# Mutating a nanobody against a Sphingomonas nucleotide-binding protein

Target, a nucleotide-binding protein from Sphingomonas: MPTFVVDANVMVSAMLGRSLPLLLDIALESVLLTPMPMIFEAKHAIAQRRGADAAARVDGLLELIAPVQPFAFVHCEAEARARLEAGGQSDWPVLATALAFDAEIWSRDVDFFGIGVAVWTTRNISRAIPVRTNRNHGATDG

Starting nanobody, numbered sequentially like the target: QVQLVESGGGLVQVGGSLRLSCVVSGSVDDMRVMGWYRQAPGKRREMVADINKKGDTVYAGSVKGRFTISRDNAKKTSYLQMNNVKPEDTGVYYCRLRASSTYWGQGTQVTVSS

The two are predicted to dock like this:
């Protein structure tokens, strides 16, 4: 059961786009974390596009995605920033959380090149999950 | 052989407390993250809490403020202190270890009665 740190843009896409069914499917087979700053960032982006009521619905995702408090990842800030390019510094909470909890990253952005942590996009996140055929099949081979 | 053995499960009244323990046996090099997970009948297995080697914690929103995860690295043990339990806390509780591989315990039943 893999662990992924979810970036703000994944939450935004789930709320405003077509990726909520995918998020639900991935949550069945994985642990999803997100640093608290990413929740506020997602709410802010949604509020700008669809208003405060739509932004509040991000709280429904927190039944699937466990929020991580800053004290649990800020000690990894310096290491995270050292691995990130200058243009990707705002992503340090995501990487710091991944380092703190031995997790991989789920983001729609690919600015995480060369950081020493596996990164998955919405297009390929299903490949990070072991193939599960037992949902649709009546037998498991040993 | 790495094995995770849960104990402390059982029947508890609403508003009561219970403490779960998980002991890791066998040769394990790097116990990076220990965790507690639960599964109610007909539901997916969900994270309850994770704790890293430094003692940093993350909790599911449904248990925050009521449950406390801790670990004793010398005893290779994690603990879940469950306070003010609710009927929705009923389920099988699994210990998880992230080391060179991911390891799971067999689970211990917790039943919250009204």
């Amino acid at each position: 059961m893999p662990t992924f740190v979810v970036d703000a843009n994944v939450m935004v896409s789930a709320m405003l786009g077509r990726s909520l069914p995918l998020l639900l499917d991935i949550a069945l087979e994985s642990v999803l974390l997100t640093p608290m700053p990413m929740i506020f960032e997602a709410k802010h982006a949604i509020a700008q596009r669809r208003g405060a009521d739509a932004a509040a619905r991000v709280d429904g995702l927190l039944e699937l995605i466990a929020p991580v408090q800053p004290f649990a990842f800020v000690h990894c800030e310096a290491e995270a920033r050292a691995r990130l390019e200058a243009g990707g510094q705002s992503d340090w909470p995501v990487l710091a959380t991944a380092l703190a909890f031995d997790a991989e990253i789920w983001s729609r952005d690919v600015d995480f090149f060369g950081i020493g942590v596996a990164v998955w996009t919405t297009r390929n996140i299903s490949r990070a999950i072991p193939v599960r055929t037992n949902r649709n099949h009546g037998a498991t081979d040993g | 052989q790495v094995q995770l053995v849960e104990s402390g499960g059982g029947l508890v009244q609403v508003g009561g407390s219970l403490r779960l323990s998980c002991v890791v046996s066998g040769s394990v090099d790097d116990m990076r993250v220990m965790g507690w997970y639960r599964q109610a009948p007909g539901k997916r297995r969900e994270m309850v809490a994770d704790i890293n080697k430094k003692g940093d914690t993350v909790y599911a929103g449904s248990v925050k403020g009521r449950f406390t995860i801790s670990r004793d690295n010398a005893k290779k043990t994690s603990y879940l202190q469950m306070n003010n339990v609710k009927p929705e806390d009923t389920g099988v509780y699994y210990c998880r270890l992230r080391a060179s591989s991911t390891y799971w315990g067999q689970g211990t039943q917790v039943t919250v009665s009204s």

The structures here are computed rather than measured, so read every effect on binding as a prediction.

## Step 1: R32→K and R98→H

With R32→K in CDR1 and R98→H in CDR3, the nanobody is predicted to bind far worse than the start. Both arginines form salt bridges with target D102, and the variant has no reliable docked position. Lysine keeps the charge with less reach, and histidine is mostly neutral, so either could be responsible.

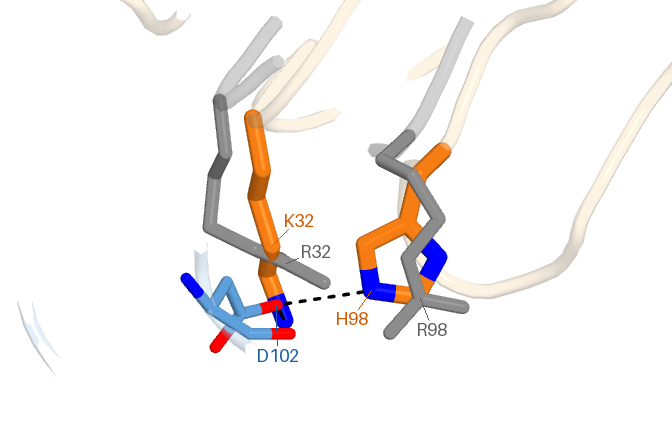
R32→K and R98→H beside target D102, with old side chains gray, new ones orange and target residues blue. These views use one predicted model apiece and draw its polar contacts as dashes; the text goes by what most predictions agree on, which may be fewer bonds.

## Step 2: V58→Q

V58→Q, in CDR2, is predicted to bind much worse. The valine sits against target L33, V68 and F101, and glutamine leaves the pose uncertain. A longer, polar side chain probably suits this hydrophobic patch poorly.

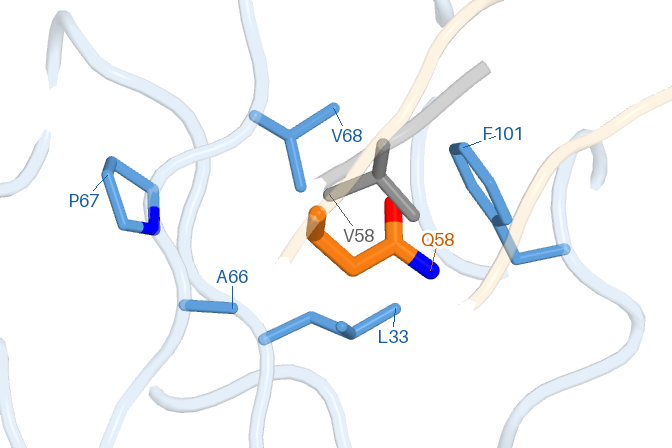
V58→Q with target L33, V68 and F101.

## Step 3: V33→N and R98→K

Pairing V33→N in CDR1 with R98→K gives a design predicted to bind far worse. Originally V33 lies against target F101 and R98 pairs with target D102; now no convincing complex forms. The hydrophobic contact and the salt bridge are altered together, so their effects can't be separated.

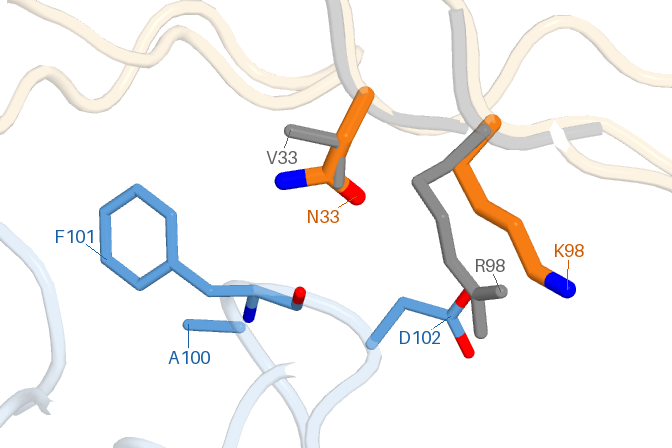
V33→N and R98→K, overlaid on the earlier pose, near target F101 and D102.

## Step 4: V33→I

The V33→I variant is predicted to bind much worse. Isoleucine is hydrophobic and branched like valine, yet the pose becomes unreliable. There may be no room for even one extra carbon beside target F101.

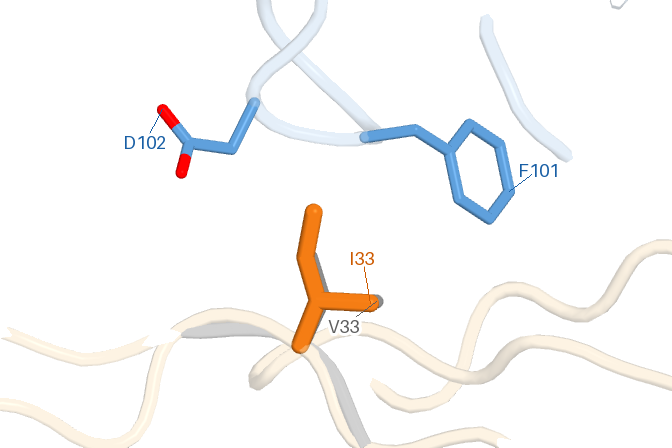
V33→I, overlaid on the earlier pose, near target F101 and D102.

## Step 5: N52→L and T57→F

Two CDR2 mutations, N52→L and T57→F, yield a nanobody predicted to bind far worse. N52 hydrogen-bonds to the backbone of target A100, while T57 only grazes target A72 and F101. The variant has no dependable placement, perhaps because leucine fits poorly or because phenylalanine crowds the loop.

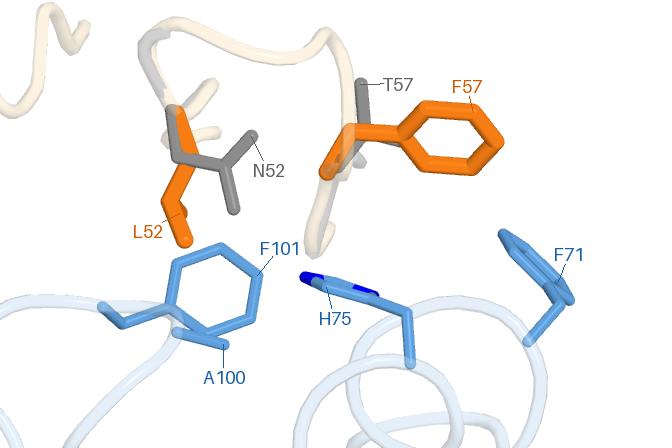
N52→L and T57→F, overlaid on the earlier pose, with target F71, H75, A100 and F101.

## Step 6: R32→T and T102→D

With R32→T and the CDR3 mutation T102→D, the nanobody is predicted to bind better. Position 32 trades its packing and salt bridge with target D102 for a hydrogen bond, and binder R98 gains a hydrogen bond to that aspartate's backbone. The nanobody's own residue 102, previously without a stable contact, now brushes target M1.

A short threonine may let R98 settle more closely, though neither mutation is tested alone. Both carry forward in the best design so far.

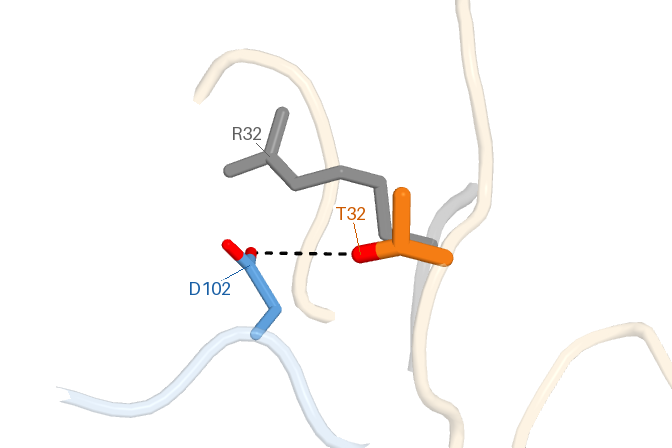
R32→T beside target D102.

## Step 7: V58→M

V58→M is predicted to bind much worse than the best design so far. Valine here contacts target L33, A66, V68 and F101, whereas methionine gives no trustworthy pose. Since methionine is also nonpolar, the patch seems to need a compact shape as well.

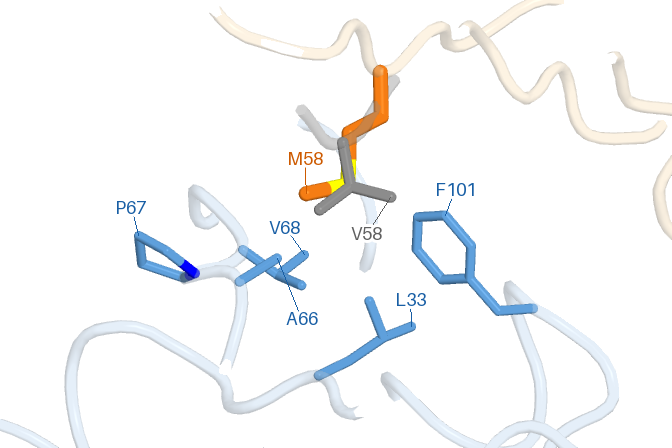
V58→M among target L33, A66, V68 and F101.

## Step 8: D29→T

After D29→T in CDR1, the design is predicted to bind better. Neither residue holds a lasting contact with the target, so the contacts don't explain the gain. Removing a negative charge or changing the loop's preferred shape might contribute. T29 joins the best design so far.

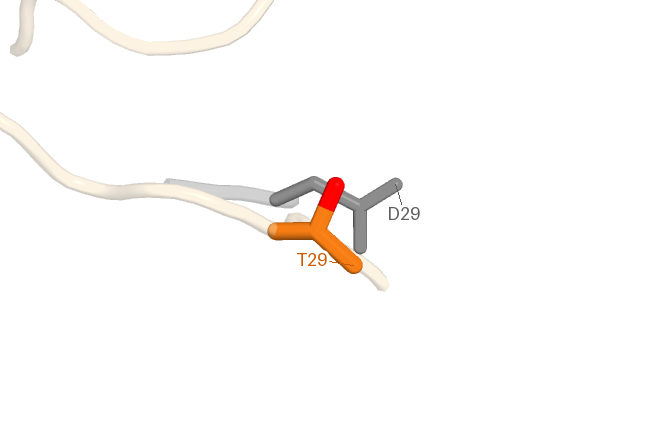
D29→T, with no target residue close enough to draw.

## Step 9: N52→M

The nanobody carrying N52→M is predicted to bind far worse. Asparagine's amide bonds to the backbone of target A100, and with methionine the docking is uncertain. This site at the end of a target helix may favor a short, polar residue.

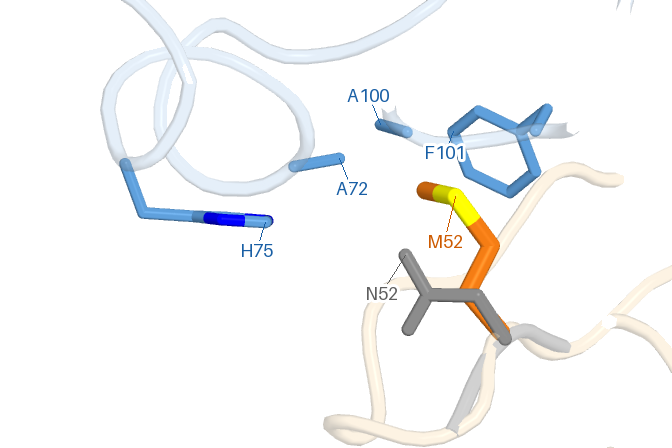
N52→M, overlaid on the earlier pose, near target H75, A100 and F101.

## Step 10: V33→N

On its own, V33→N is predicted to bind much worse. Valine's packing against target F101 gives way to an unresolved pose, even with R98 intact. Taken with the isoleucine result, this suggests that both size and hydrophobicity matter here.

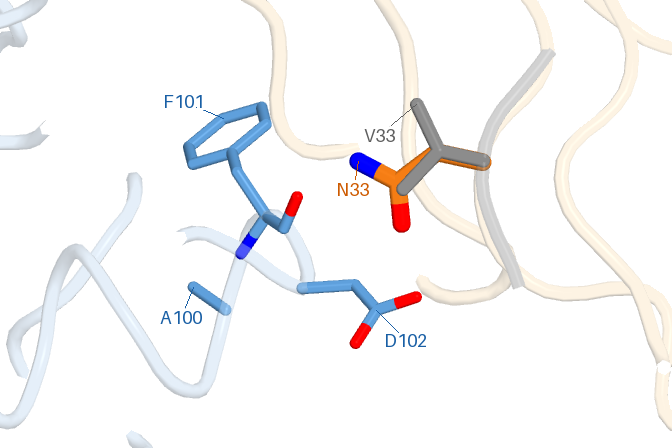
V33→N, overlaid on the earlier pose, near target A100, F101 and D102.

## Step 11: N52→I and D56→W

Combining N52→I with D56→W in CDR2 produces a design predicted to bind far worse. Before the change, N52 bonds to target A100, and D56 rests on target A72 while hydrogen-bonding to target H75. Afterward there is no credible pose. Either hydrophobic replacement could be a poor fit along these helices.

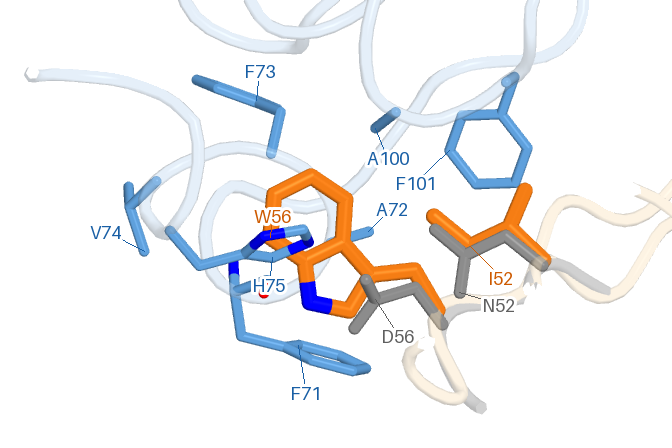
N52→I and D56→W, overlaid on the earlier pose, with target A72, H75, A100 and F101.

## Step 12: D56→N

D56→N is predicted to bind much worse. Asparagine still touches target A72, but the hydrogen bond to target H75 disappears and the nanobody shifts. The two side chains are nearly the same size, which points to aspartate's charge or its two acceptor oxygens as the useful feature.

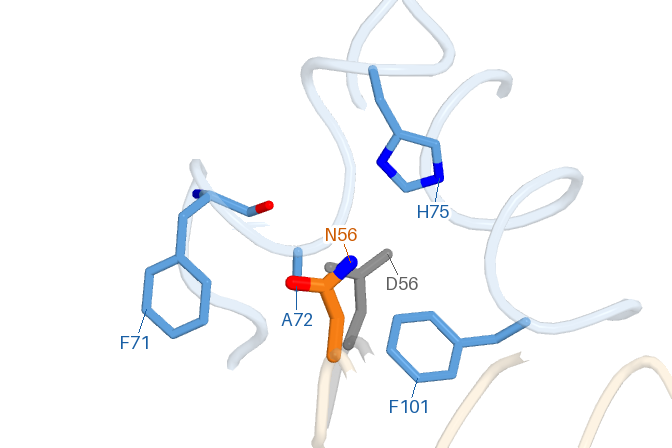
D56→N beside target F71, A72 and H75.

## Step 13: R98→Q

With R98→Q, the design is predicted to bind far worse. The arginine now hydrogen-bonds to target T3 and the backbones of target F101 and D102, and glutamine yields no settled complex. A shorter, neutral amide probably can't span those partners as a guanidinium group does.

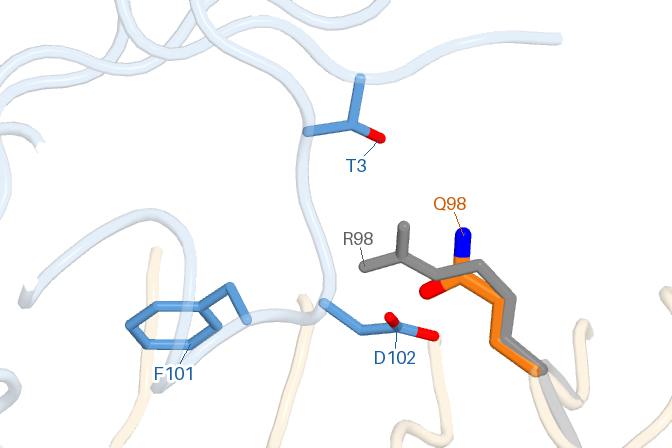
R98→Q, overlaid on the earlier pose, near target T3, F101 and D102.

## Step 14: N52→L and R96→K

N52→L together with R96→K in CDR3 is predicted to bind much worse. The original residues bond to the backbones of target A100 and M1, respectively, and the variant can't be placed with confidence. Position 52 has already proved sensitive, so this says little about lysine at 96.

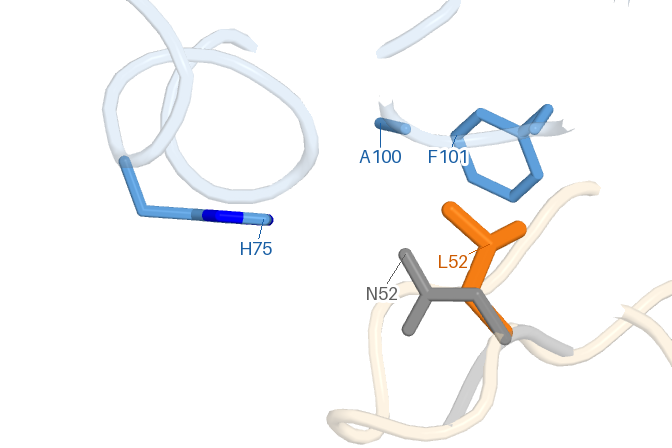
N52→L, overlaid on the earlier pose, near target H75, A100 and F101.

## Step 15: V58→W

The V58→W design is predicted to bind far worse. Valine's fit against target L33, V68 and F101 is replaced by an uncertain pose. All three replacements so far are larger than valine, making limited space the simplest explanation.

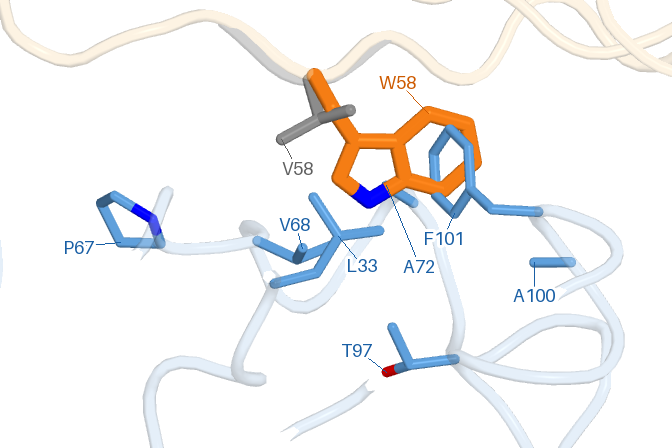
V58→W, overlaid on the earlier pose, among target L33, V68 and F101.

## Step 16: R98→F

R98→F leaves the nanobody predicted to bind much worse. A phenyl ring can't supply arginine's hydrogen bonds to target T3, F101 and D102, and no reliable pose emerges. As with glutamine, the long, charged hydrogen-bond donor is probably what is missing.

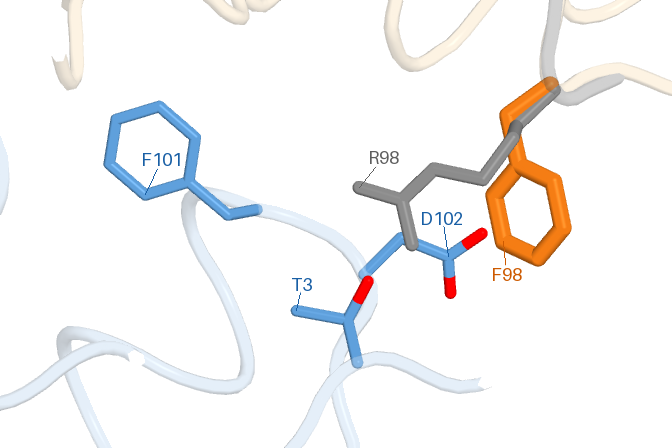
R98→F, overlaid on the earlier pose, near target T3, F101 and D102.

## Step 17: T57→G

With T57→G, the nanobody is predicted to bind better. Threonine only skims target A72 and F101, and glycine makes no stable contact, but its neighbors rearrange. Binder N52 now packs against target F101 and binder D56 against target F71, while their hydrogen bonds to target A100 and H75 are lost.

Glycine may give CDR2 the freedom to lie against these aromatic rings. Those two hydrogen bonds therefore seem dispensable in this setting, and may not fully explain the earlier losses at 52 and 56. The mutation is kept.

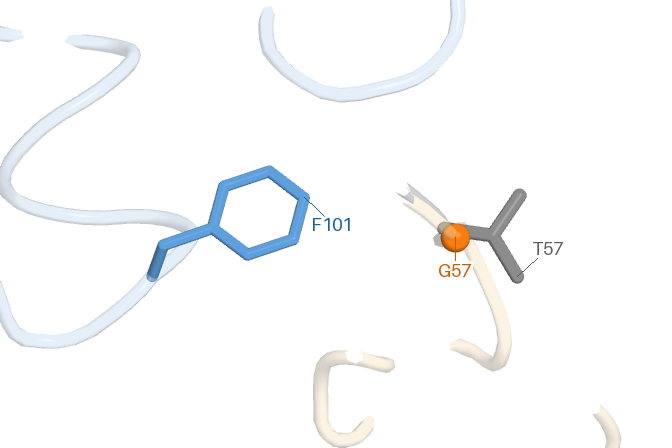
T57→G near target F101.

## What this target wants from a binder

The best design overall carries D29→T, R32→T, T57→G and T102→D. It has a confidently modeled interface and is predicted to bind far better than the start.

Final nanobody: QVQLVESGGGLVQVGGSLRLSCVVSGSVTDMTVMGWYRQAPGKRREMVADINKKGDGVYAGSVKGRFTISRDNAKKTSYLQMNNVKPEDTGVYYCRLRASSDYWGQGTQVTVSS

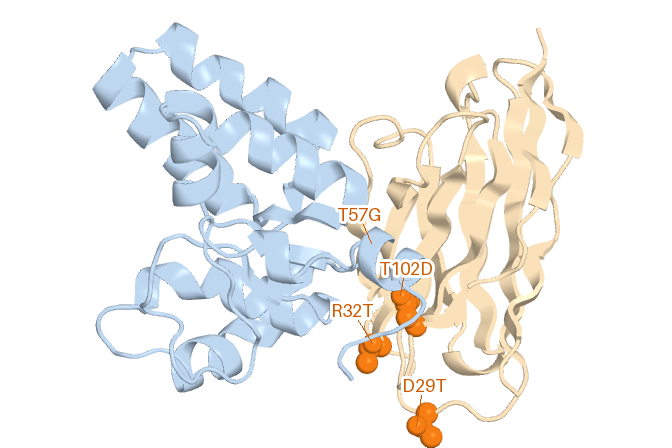
The final complex, with the target pale blue, the nanobody pale orange and the side chains that differ from the start as orange spheres.

The predictions favor compact hydrophobic residues around target F101. Keep binder V33 against that ring, and binder V58 between it and the target strand residues L33 and A66. In CDR2, they favor short, polar N52 and acidic D56 along the target helices, with glycine at 57.

At target D102, they favor arginine at binder position 98, which ends with both a salt bridge and a backbone hydrogen bond, alongside a short hydrogen-bonding threonine at 32, tested only together with binder D102. Threonine at 29 is also favored, without a direct contact.

The remaining interface comes from binder K54 on target H75, R96 on the backbone of target M1, and framework residues Y37, R44 and M47 around target M1, L28 and V31. None of these is mutated alone, so their preferences remain open.

The predictions argue against larger or polar residues at binder positions 33 and 58, hydrophobic replacements at 52, neutralizing D56 and giving up R98.